# Fitting a nanobody to a charged helical surface

How can a binder cover exposed hydrophobic side chains when charged ones lie right beside them? Burying nonpolar surface is favorable, but stripping water from a charge is costly unless a polar partner replaces it. The helices of a DUF465 domain-containing protein from Microvirga posed this problem for a nanobody. All structures here were computed, so every effect on binding is a prediction rather than a measurement.

Target sequence: MVHLKHNKYNELHRKDCETSPSVDSMMREVLHMLGNIDFEHEVELDKVERNLTDQELKSSIRKKIETAHRERREPYVELLAQLRLRQLRLSLRH

Starting nanobody: EVQLLESGGGLVQPGGSLRLSCAASGFISSDDSLSWVRQAPGKGPEWVSGILLSSGLKYYADSVKGRFTISRDNSKNTLYLQMNSLRAEDTAVYYCARQELYPNEERASYRGQGTLVTVSS

Here is the predicted structure of the unmutated complex.
Amino acid sequence: MVHLKHNKYNELHRKDCETSPSVDSMMREVLHMLGNIDFEHEVELDKVERNLTDQELKSSIRKKIETAHRERREPYVELLAQLRLRQLRLSLRH
Amino acid sequence: EVQLLESGGGLVQPGGSLRLSCAASGFISSDDSLSWVRQAPGKGPEWVSGILLSSGLKYYADSVKGRFTISRDNSKNTLYLQMNSLRAEDTAVYYCARQELYPNEERASYRGQGTLVTVSS
């Protein structure tokens, strides 16, 4: 799972943005990946809340889940910021 | 704290239409995106559609493009998903979600409890 998502990220990175349709396609893929990553994160948190009763153990596991989530998101957040800047530059060309 | 509440799900025949609503309360930054994600029974999540709040631009998964329309009413802080030409494979629990670009709290992502859409003859 994680390896496949890294490969897709690398494909998006290799595709330079040339026009508005190319930027839109890359934006769609980044939003798709972030949506899935964030949804899977919520599922993991729900499992901790349902399956554990020890509050210290819950807190420890939640922190690990949050750390993994931030690390998994970071490359897509950086790409999203770059694409938003490129969209702004394209809109100013008219 | 942001809270999201989905509504509008139900049973519908193939080819039919439904409109989902998501009421949002609390602060939502212009740096955020709002989206719909669905999960069919026994399957992983599938991102359906998203809207960037900074630009208003809308994006769709290939599986729903041309059939679904995302929209937002800023005055009511409400997100919508208009679903047309529904198919059996659209059967799922649909979730409204907020994606923070730069989260400032431990809970970075929020979704509601979902609304069930069943497409069946």

Residues are numbered sequentially along each chain, without an antibody numbering scheme.

In the starting model, the nanobody's framework surrounded target Phe39, while its Trp47 and CDR2 loop covered the area around target Met27 and Leu31. CDR3 reached target Asp38, Arg73 and Leu80, and CDR1 met target Arg84. Each trial mutated the best design so far and was compared with it. Mutations were carried forward only where stated.

## CDR2 at target Met27 and Leu31

Trial 1 made L52R in CDR2, where the leucine had rested against target Met27 and Leu31. Predicted affinity was lower. The variant could not be placed reliably on the target, but a charged guanidinium group was probably a poor substitute for leucine against these nonpolar side chains.

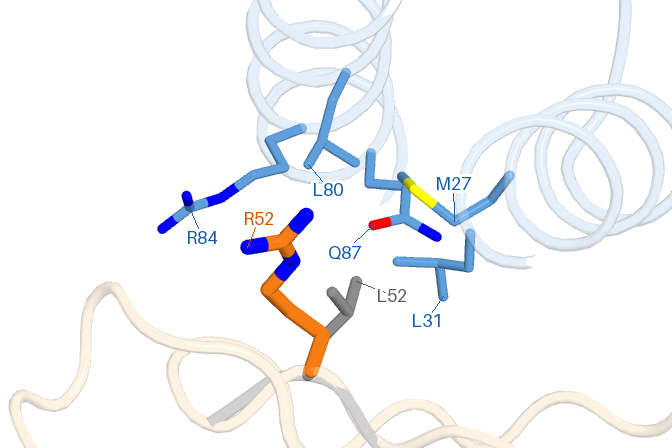
L52R overlaid on the earlier pose near target Met27 and Leu31, with the old side chain gray, the new one orange and target residues blue. These views use one predicted model apiece and draw its polar contacts as dashes; the text follows the consensus of the predictions, so the two can differ.

## The edges of CDR3 and the tyrosine of CDR2

In trial 2, R107L replaced a CDR3 arginine that only grazed target Glu66. The variant had lower predicted affinity. Its binding geometry was uncertain, and so faint an original contact did not explain the loss.

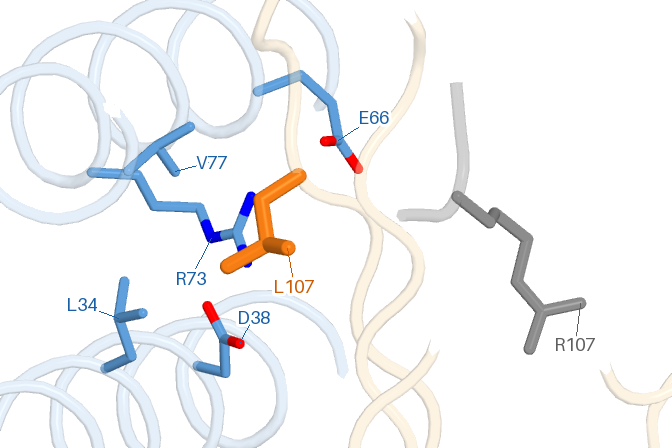
R107L overlaid on the earlier pose, with target Asp38, Glu66 and Arg73.

Trial 3, Y110F, removed the hydroxyl from a CDR3 tyrosine in marginal contact with target Glu42. Predicted affinity was essentially unchanged. Phenylalanine kept that light touch, although binder Gln99 and Ser109 stopped packing against target Asp38. The hydroxyl appeared dispensable.

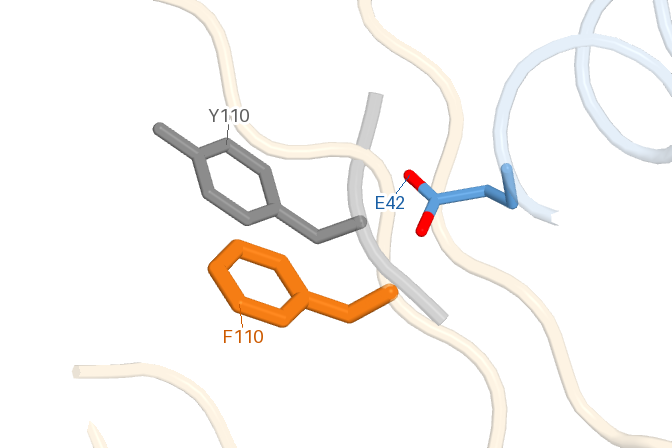
Y110F beside target Glu42.

Trial 4 combined Y59N+Y102M. In CDR2, Tyr59 had lain across target Asp24, Met27, Arg28 and Leu31 and hydrogen-bonded to target Gln87; in CDR3, Tyr102 had brushed target Val77 and Ala81. Together the mutations lowered predicted affinity, and no dependable pose emerged. Asparagine seemed too small to replace the broad contact of Tyr59, but neither mutation was tested alone.

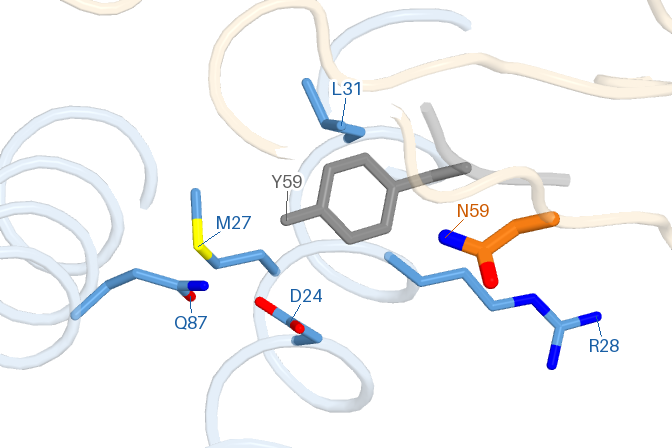
Y59N among target Asp24, Met27, Arg28, Leu31 and Gln87.

Y102G, in trial 5, removed the CDR3 side chain that had skimmed target Val77 and Ala81. Predicted affinity was higher, and this became the best design so far. Glycine made no persistent contact itself, but binder Leu57 now met target Gln87, and binder Gln99 and Ser109 gained hydrogen bonds to target Asp38 and Glu42, respectively. Glycine allows backbone angles that other residues resist, so it may have let the loop settle more favorably.

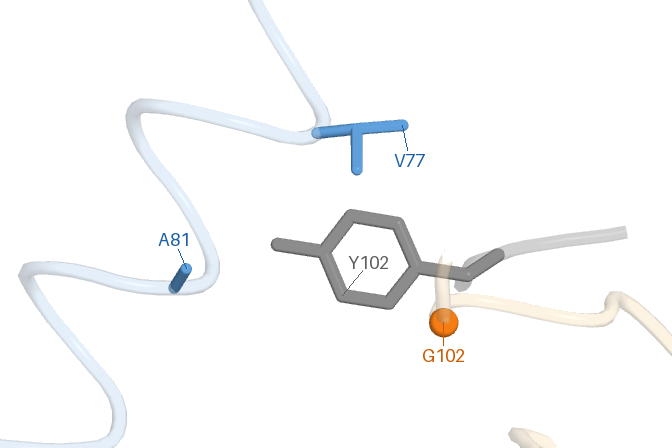
Y102G near target Val77 and Ala81.

Trial 6 used Y59W to enlarge the CDR2 ring that covered target Asp24, Met27, Arg28 and Leu31 and bonded to target Gln87. Predicted affinity fell. Tryptophan retained only the contacts with target Arg28 and Leu31, which binder Trp47 lost, while binder Leu57 shifted from target Gln87 to Met27. The indole lacked tyrosine's hydroxyl and may also have crowded its neighbors.

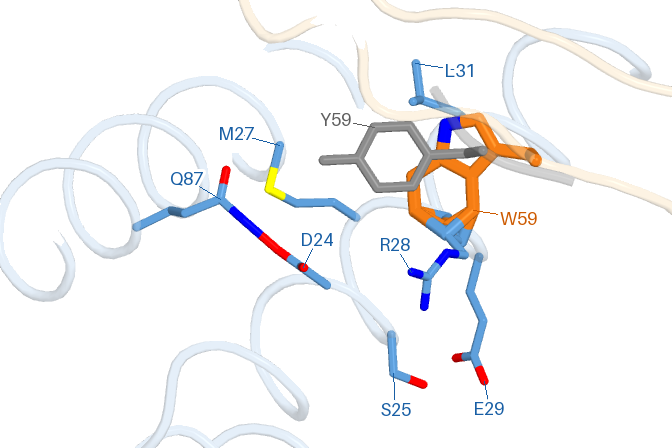
Y59W with target Asp24, Met27, Arg28, Leu31 and Gln87.

## The rim at target Arg84

In trial 7, D31E lengthened the CDR1 acid that formed a salt bridge with target Arg84. Predicted affinity held steady. Glutamate made the same bridge, suggesting that the flexible arginine could accommodate either length.

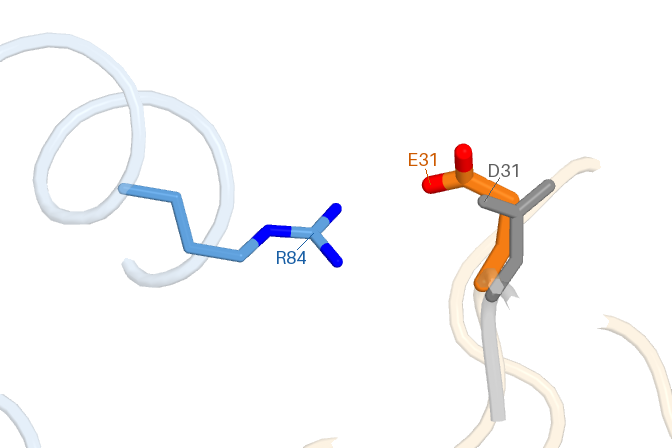
D31E next to target Arg84.

Trial 8 introduced S54R at a CDR2 serine hydrogen-bonded to target Arg84. There was little change in predicted affinity. The hydrogen bond gave way to a close approach of positive charges, perhaps tolerated because water screened them.

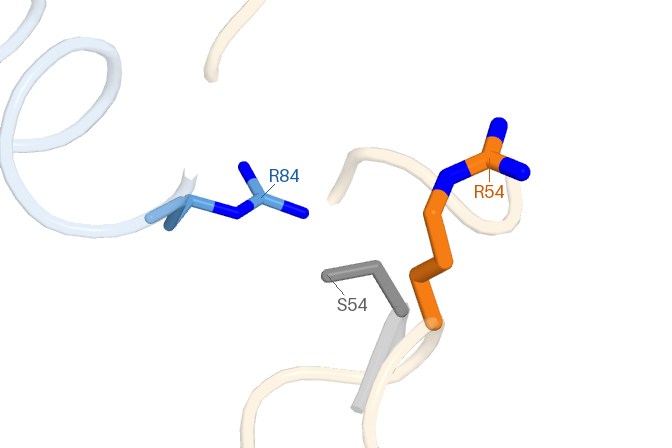
S54R next to target Arg84.

## CDR3 around target Asp38, Arg73 and Leu80

Trial 9 tested Q99F in CDR3. The glutamine had hydrogen-bonded to the backbone of target Leu34 and to target Asp38, against which it also packed. Predicted affinity was far lower. No trustworthy pose was obtained, but phenylalanine cannot make those bonds and probably left polar target groups unsatisfied.

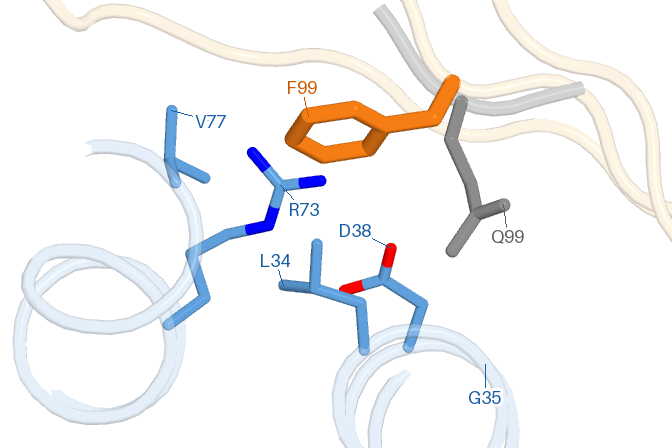
Q99F overlaid on the earlier pose, near target Leu34, Gly35 and Asp38.

Trial 10 joined S54R+E100R. Binder Ser54 had bonded to target Arg84, while Glu100 in CDR3 had lightly touched target Arg73. The pair gave higher predicted affinity and was carried forward with Y102G. Binder Arg54 only grazed target Arg84, and binder Arg100 made a backbone hydrogen bond to target Arg73. Binder Leu57 and Gln99 lost their packing against target Gln87 and Asp38, respectively. Since S54R alone had been neutral, E100R was the likelier cause, perhaps by removing an acid from a loop that faced target Asp38 and Glu42.

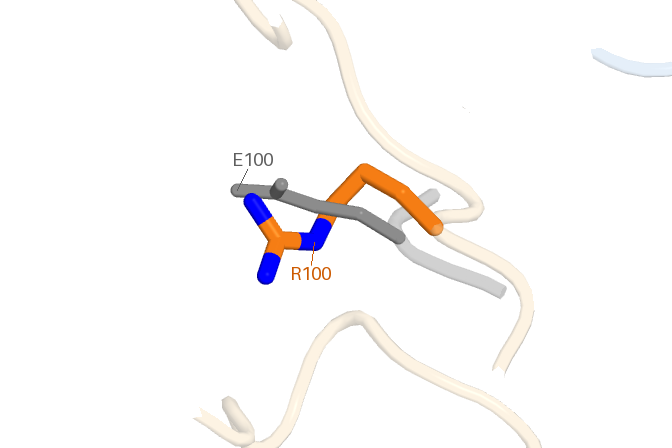
E100R, with no target residue near enough to be drawn.

Trial 11 repeated Q99F in this new background, where binder Gln99 still hydrogen-bonded to target Asp38 and the Leu34 backbone. Again predicted affinity dropped steeply. The ring lay against target Gly35 and Asp38 with neither bond preserved, suggesting that packing could not replace the amide's polar interactions.

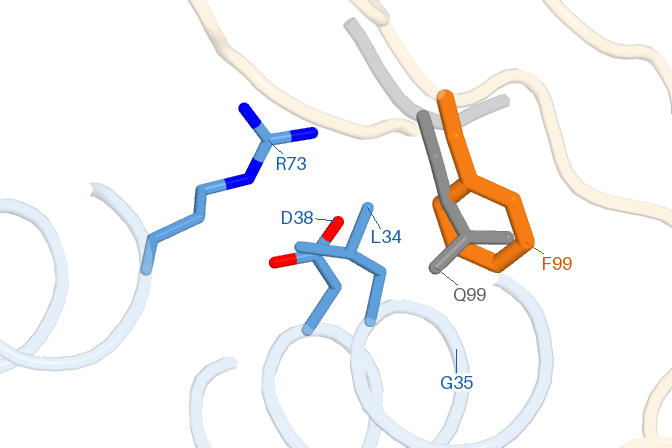
Q99F with target Leu34, Gly35, Asp38 and Arg73.

In trial 12, R100D+S109A altered CDR3 where Arg100 had made its backbone bond to target Arg73, and where Ser109 had touched target Asp38 and hydrogen-bonded to target Glu42. Much lower predicted affinity followed. The backbone bond and Asp38 contact survived, but the Glu42 bond did not. Binder Arg107 also lost a salt bridge to target Glu42, and binder Trp47 and Ala108 parted from target Gly35 and Arg73, respectively. The restored negative charge, the missing hydroxyl or both could have been responsible.

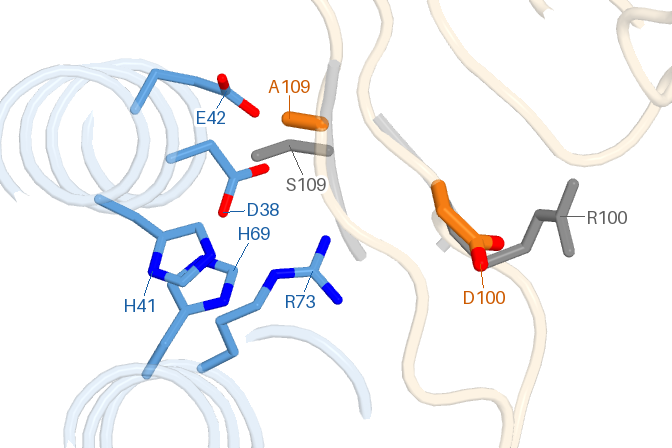
R100D+S109A with target Asp38, Glu42 and Arg73.

Trial 13, L101D, changed the CDR3 leucine that leaned on target Leu80. This variant was far lower in predicted affinity. Its pose remained unresolved, but a carboxylate would be expected to lose water beside that leucine without gaining a polar partner.

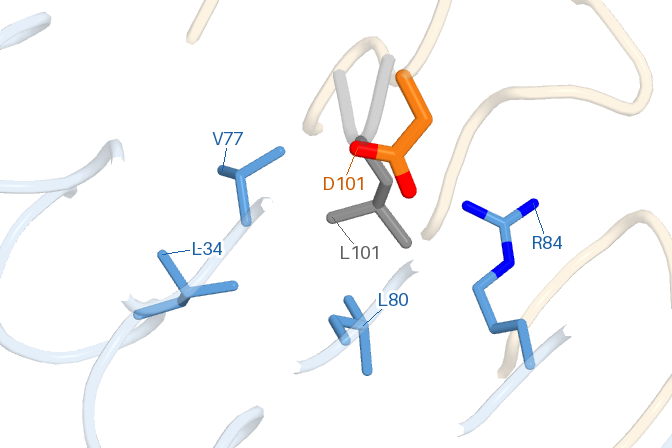
L101D overlaid on the earlier pose, near target Leu34, Val77 and Leu80.

## The surfaces at target Glu42 and Arg84

Trial 14 placed S109K in CDR3, where serine had contacted target Asp38 and bonded to target Glu42. Predicted affinity came out lower. Lysine scarcely reached Glu42, and although binder Tyr110 gained a backbone hydrogen bond to that residue, binder Trp47 and Ala108 lost contact with target Gly35 and Arg73, respectively. Nearby opposite charges apparently offered little without the geometry for a salt bridge.

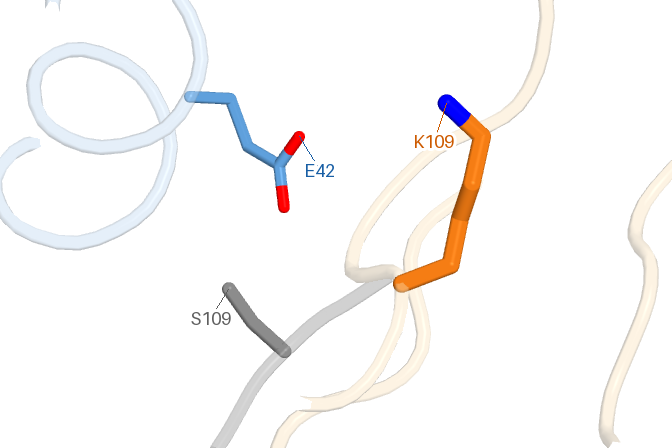
S109K near target Glu42, with the earlier binder overlaid on the new pose.

In trial 15, R54Y exchanged the CDR2 arginine that grazed target Arg84. Predicted affinity stayed about level. Tyrosine packed against Arg84, yet the similar results with serine, arginine and tyrosine suggested that this position contributed little.

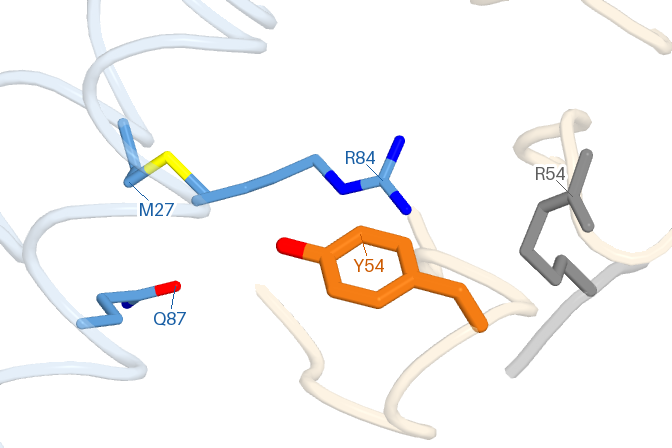
R54Y with target Met27, Arg84 and Gln87.

Trial 16 made S109L at the CDR3 serine that contacted target Asp38 and bonded to target Glu42. Predicted affinity rose, and the mutation joined the best design so far. Leucine packed against target Asp38, Phe39 and Glu42. Binder Gly102 gained a backbone hydrogen bond to target Arg73, and binder Pro45 and Pro103 met target Glu40 and Val77, respectively. Meanwhile, binder Gln39 left target Phe39, and binder Arg111 left target Glu42. Covering the aromatic ring and the acids' methylene groups probably outweighed the loss of serine's hydrogen bond.

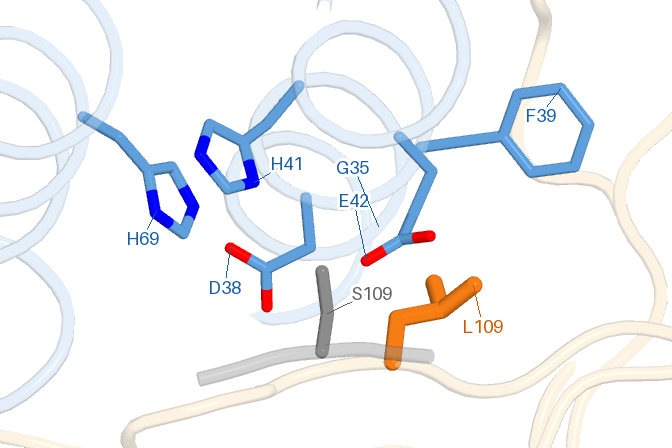
S109L among target Asp38, Phe39 and Glu42.

## The loops facing target Arg73 and Arg84

Trial 17 paired R100S+E105V in CDR3, where Arg100 had a backbone bond to target Arg73 and Glu105 just reached the same residue. Predicted affinity was much the same. Both contacts persisted, and binder Leu101 gained packing against target Leu31. Unless the mutations offset each other, binder position 100 did not need a positive charge.

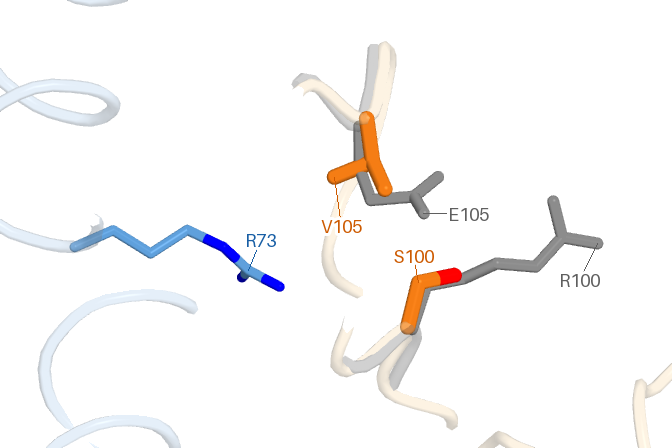
R100S+E105V around target Arg73.

In trial 18, D31N+G102S changed the CDR1 aspartate, by then only lightly touching target Arg84, and the CDR3 glycine with its backbone bond to target Arg73. Predicted affinity was much lower. Binder Ser102 kept that bond, but Asn31 had no stable target contact. In the framework, Pro45 lost target Glu40, and Trp47 lost both target Leu31 and its backbone bond to target Asn36. A less flexible loop or the missing charge may have shifted the whole binder, though their effects were not separated.

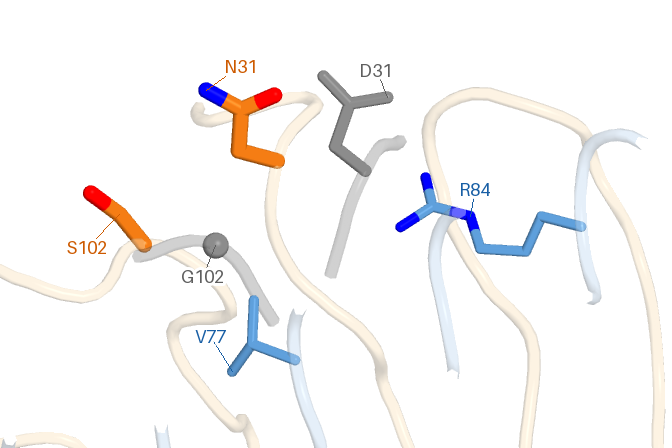
D31N+G102S with target Val77 and Arg84.

## The whole interface

The overall best design came from trial 16 and carried S54R+E100R+Y102G+S109L. Its predicted affinity was far higher than that of the start, and its interface was modeled with moderate confidence.

Final nanobody: EVQLLESGGGLVQPGGSLRLSCAASGFISSDDSLSWVRQAPGKGPEWVSGILLRSGLKYYADSVKGRFTISRDNSKNTLYLQMNSLRAEDTAVYYCARQRLGPNEERALYRGQGTLVTVSS

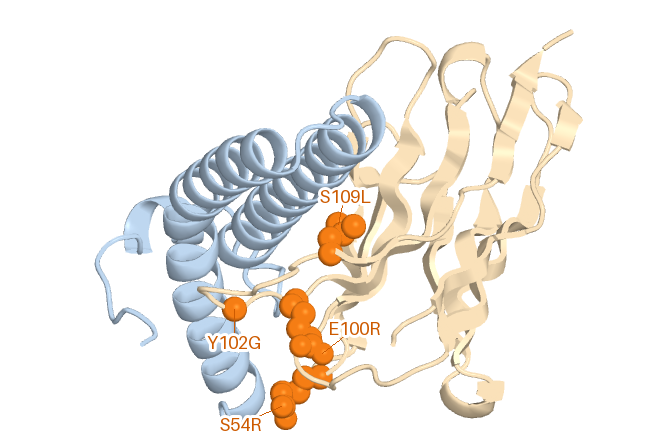
The final complex, with the target pale blue, the binder pale orange and side chains that differ from the start as orange spheres.

The predictions favored nonpolar packing by binder Leu52 against target Met27 and Leu31, by binder Leu101 against target Leu80, and by binder Leu109 beside target Phe39. They also favored tyrosine at binder position 59, combining a broad ring with a hydrogen bond, and glutamine at 99, satisfying target Asp38 and the Leu34 backbone. Framework contacts completed the model but were never tested by mutation: binder Val37, Pro45 and Tyr95 met target Phe39, binder Trp47 covered the area around target Leu31, and binder Asp62 and Arg111 formed salt bridges with target Arg28 and Asp46, respectively.

Elsewhere in the binder, the predictions favored glycine at 102, arginine at 107 and probably a nonacidic residue at 100. Position 54 was permissive, 31 accepted either acid, and 110 accepted tyrosine or phenylalanine. The changes to avoid, by these predictions, were charges at the leucine sites, tryptophan at 59 and phenylalanine at 99. On this surface, the groups a side chain could actually reach seemed a better guide than the charge of its neighborhood.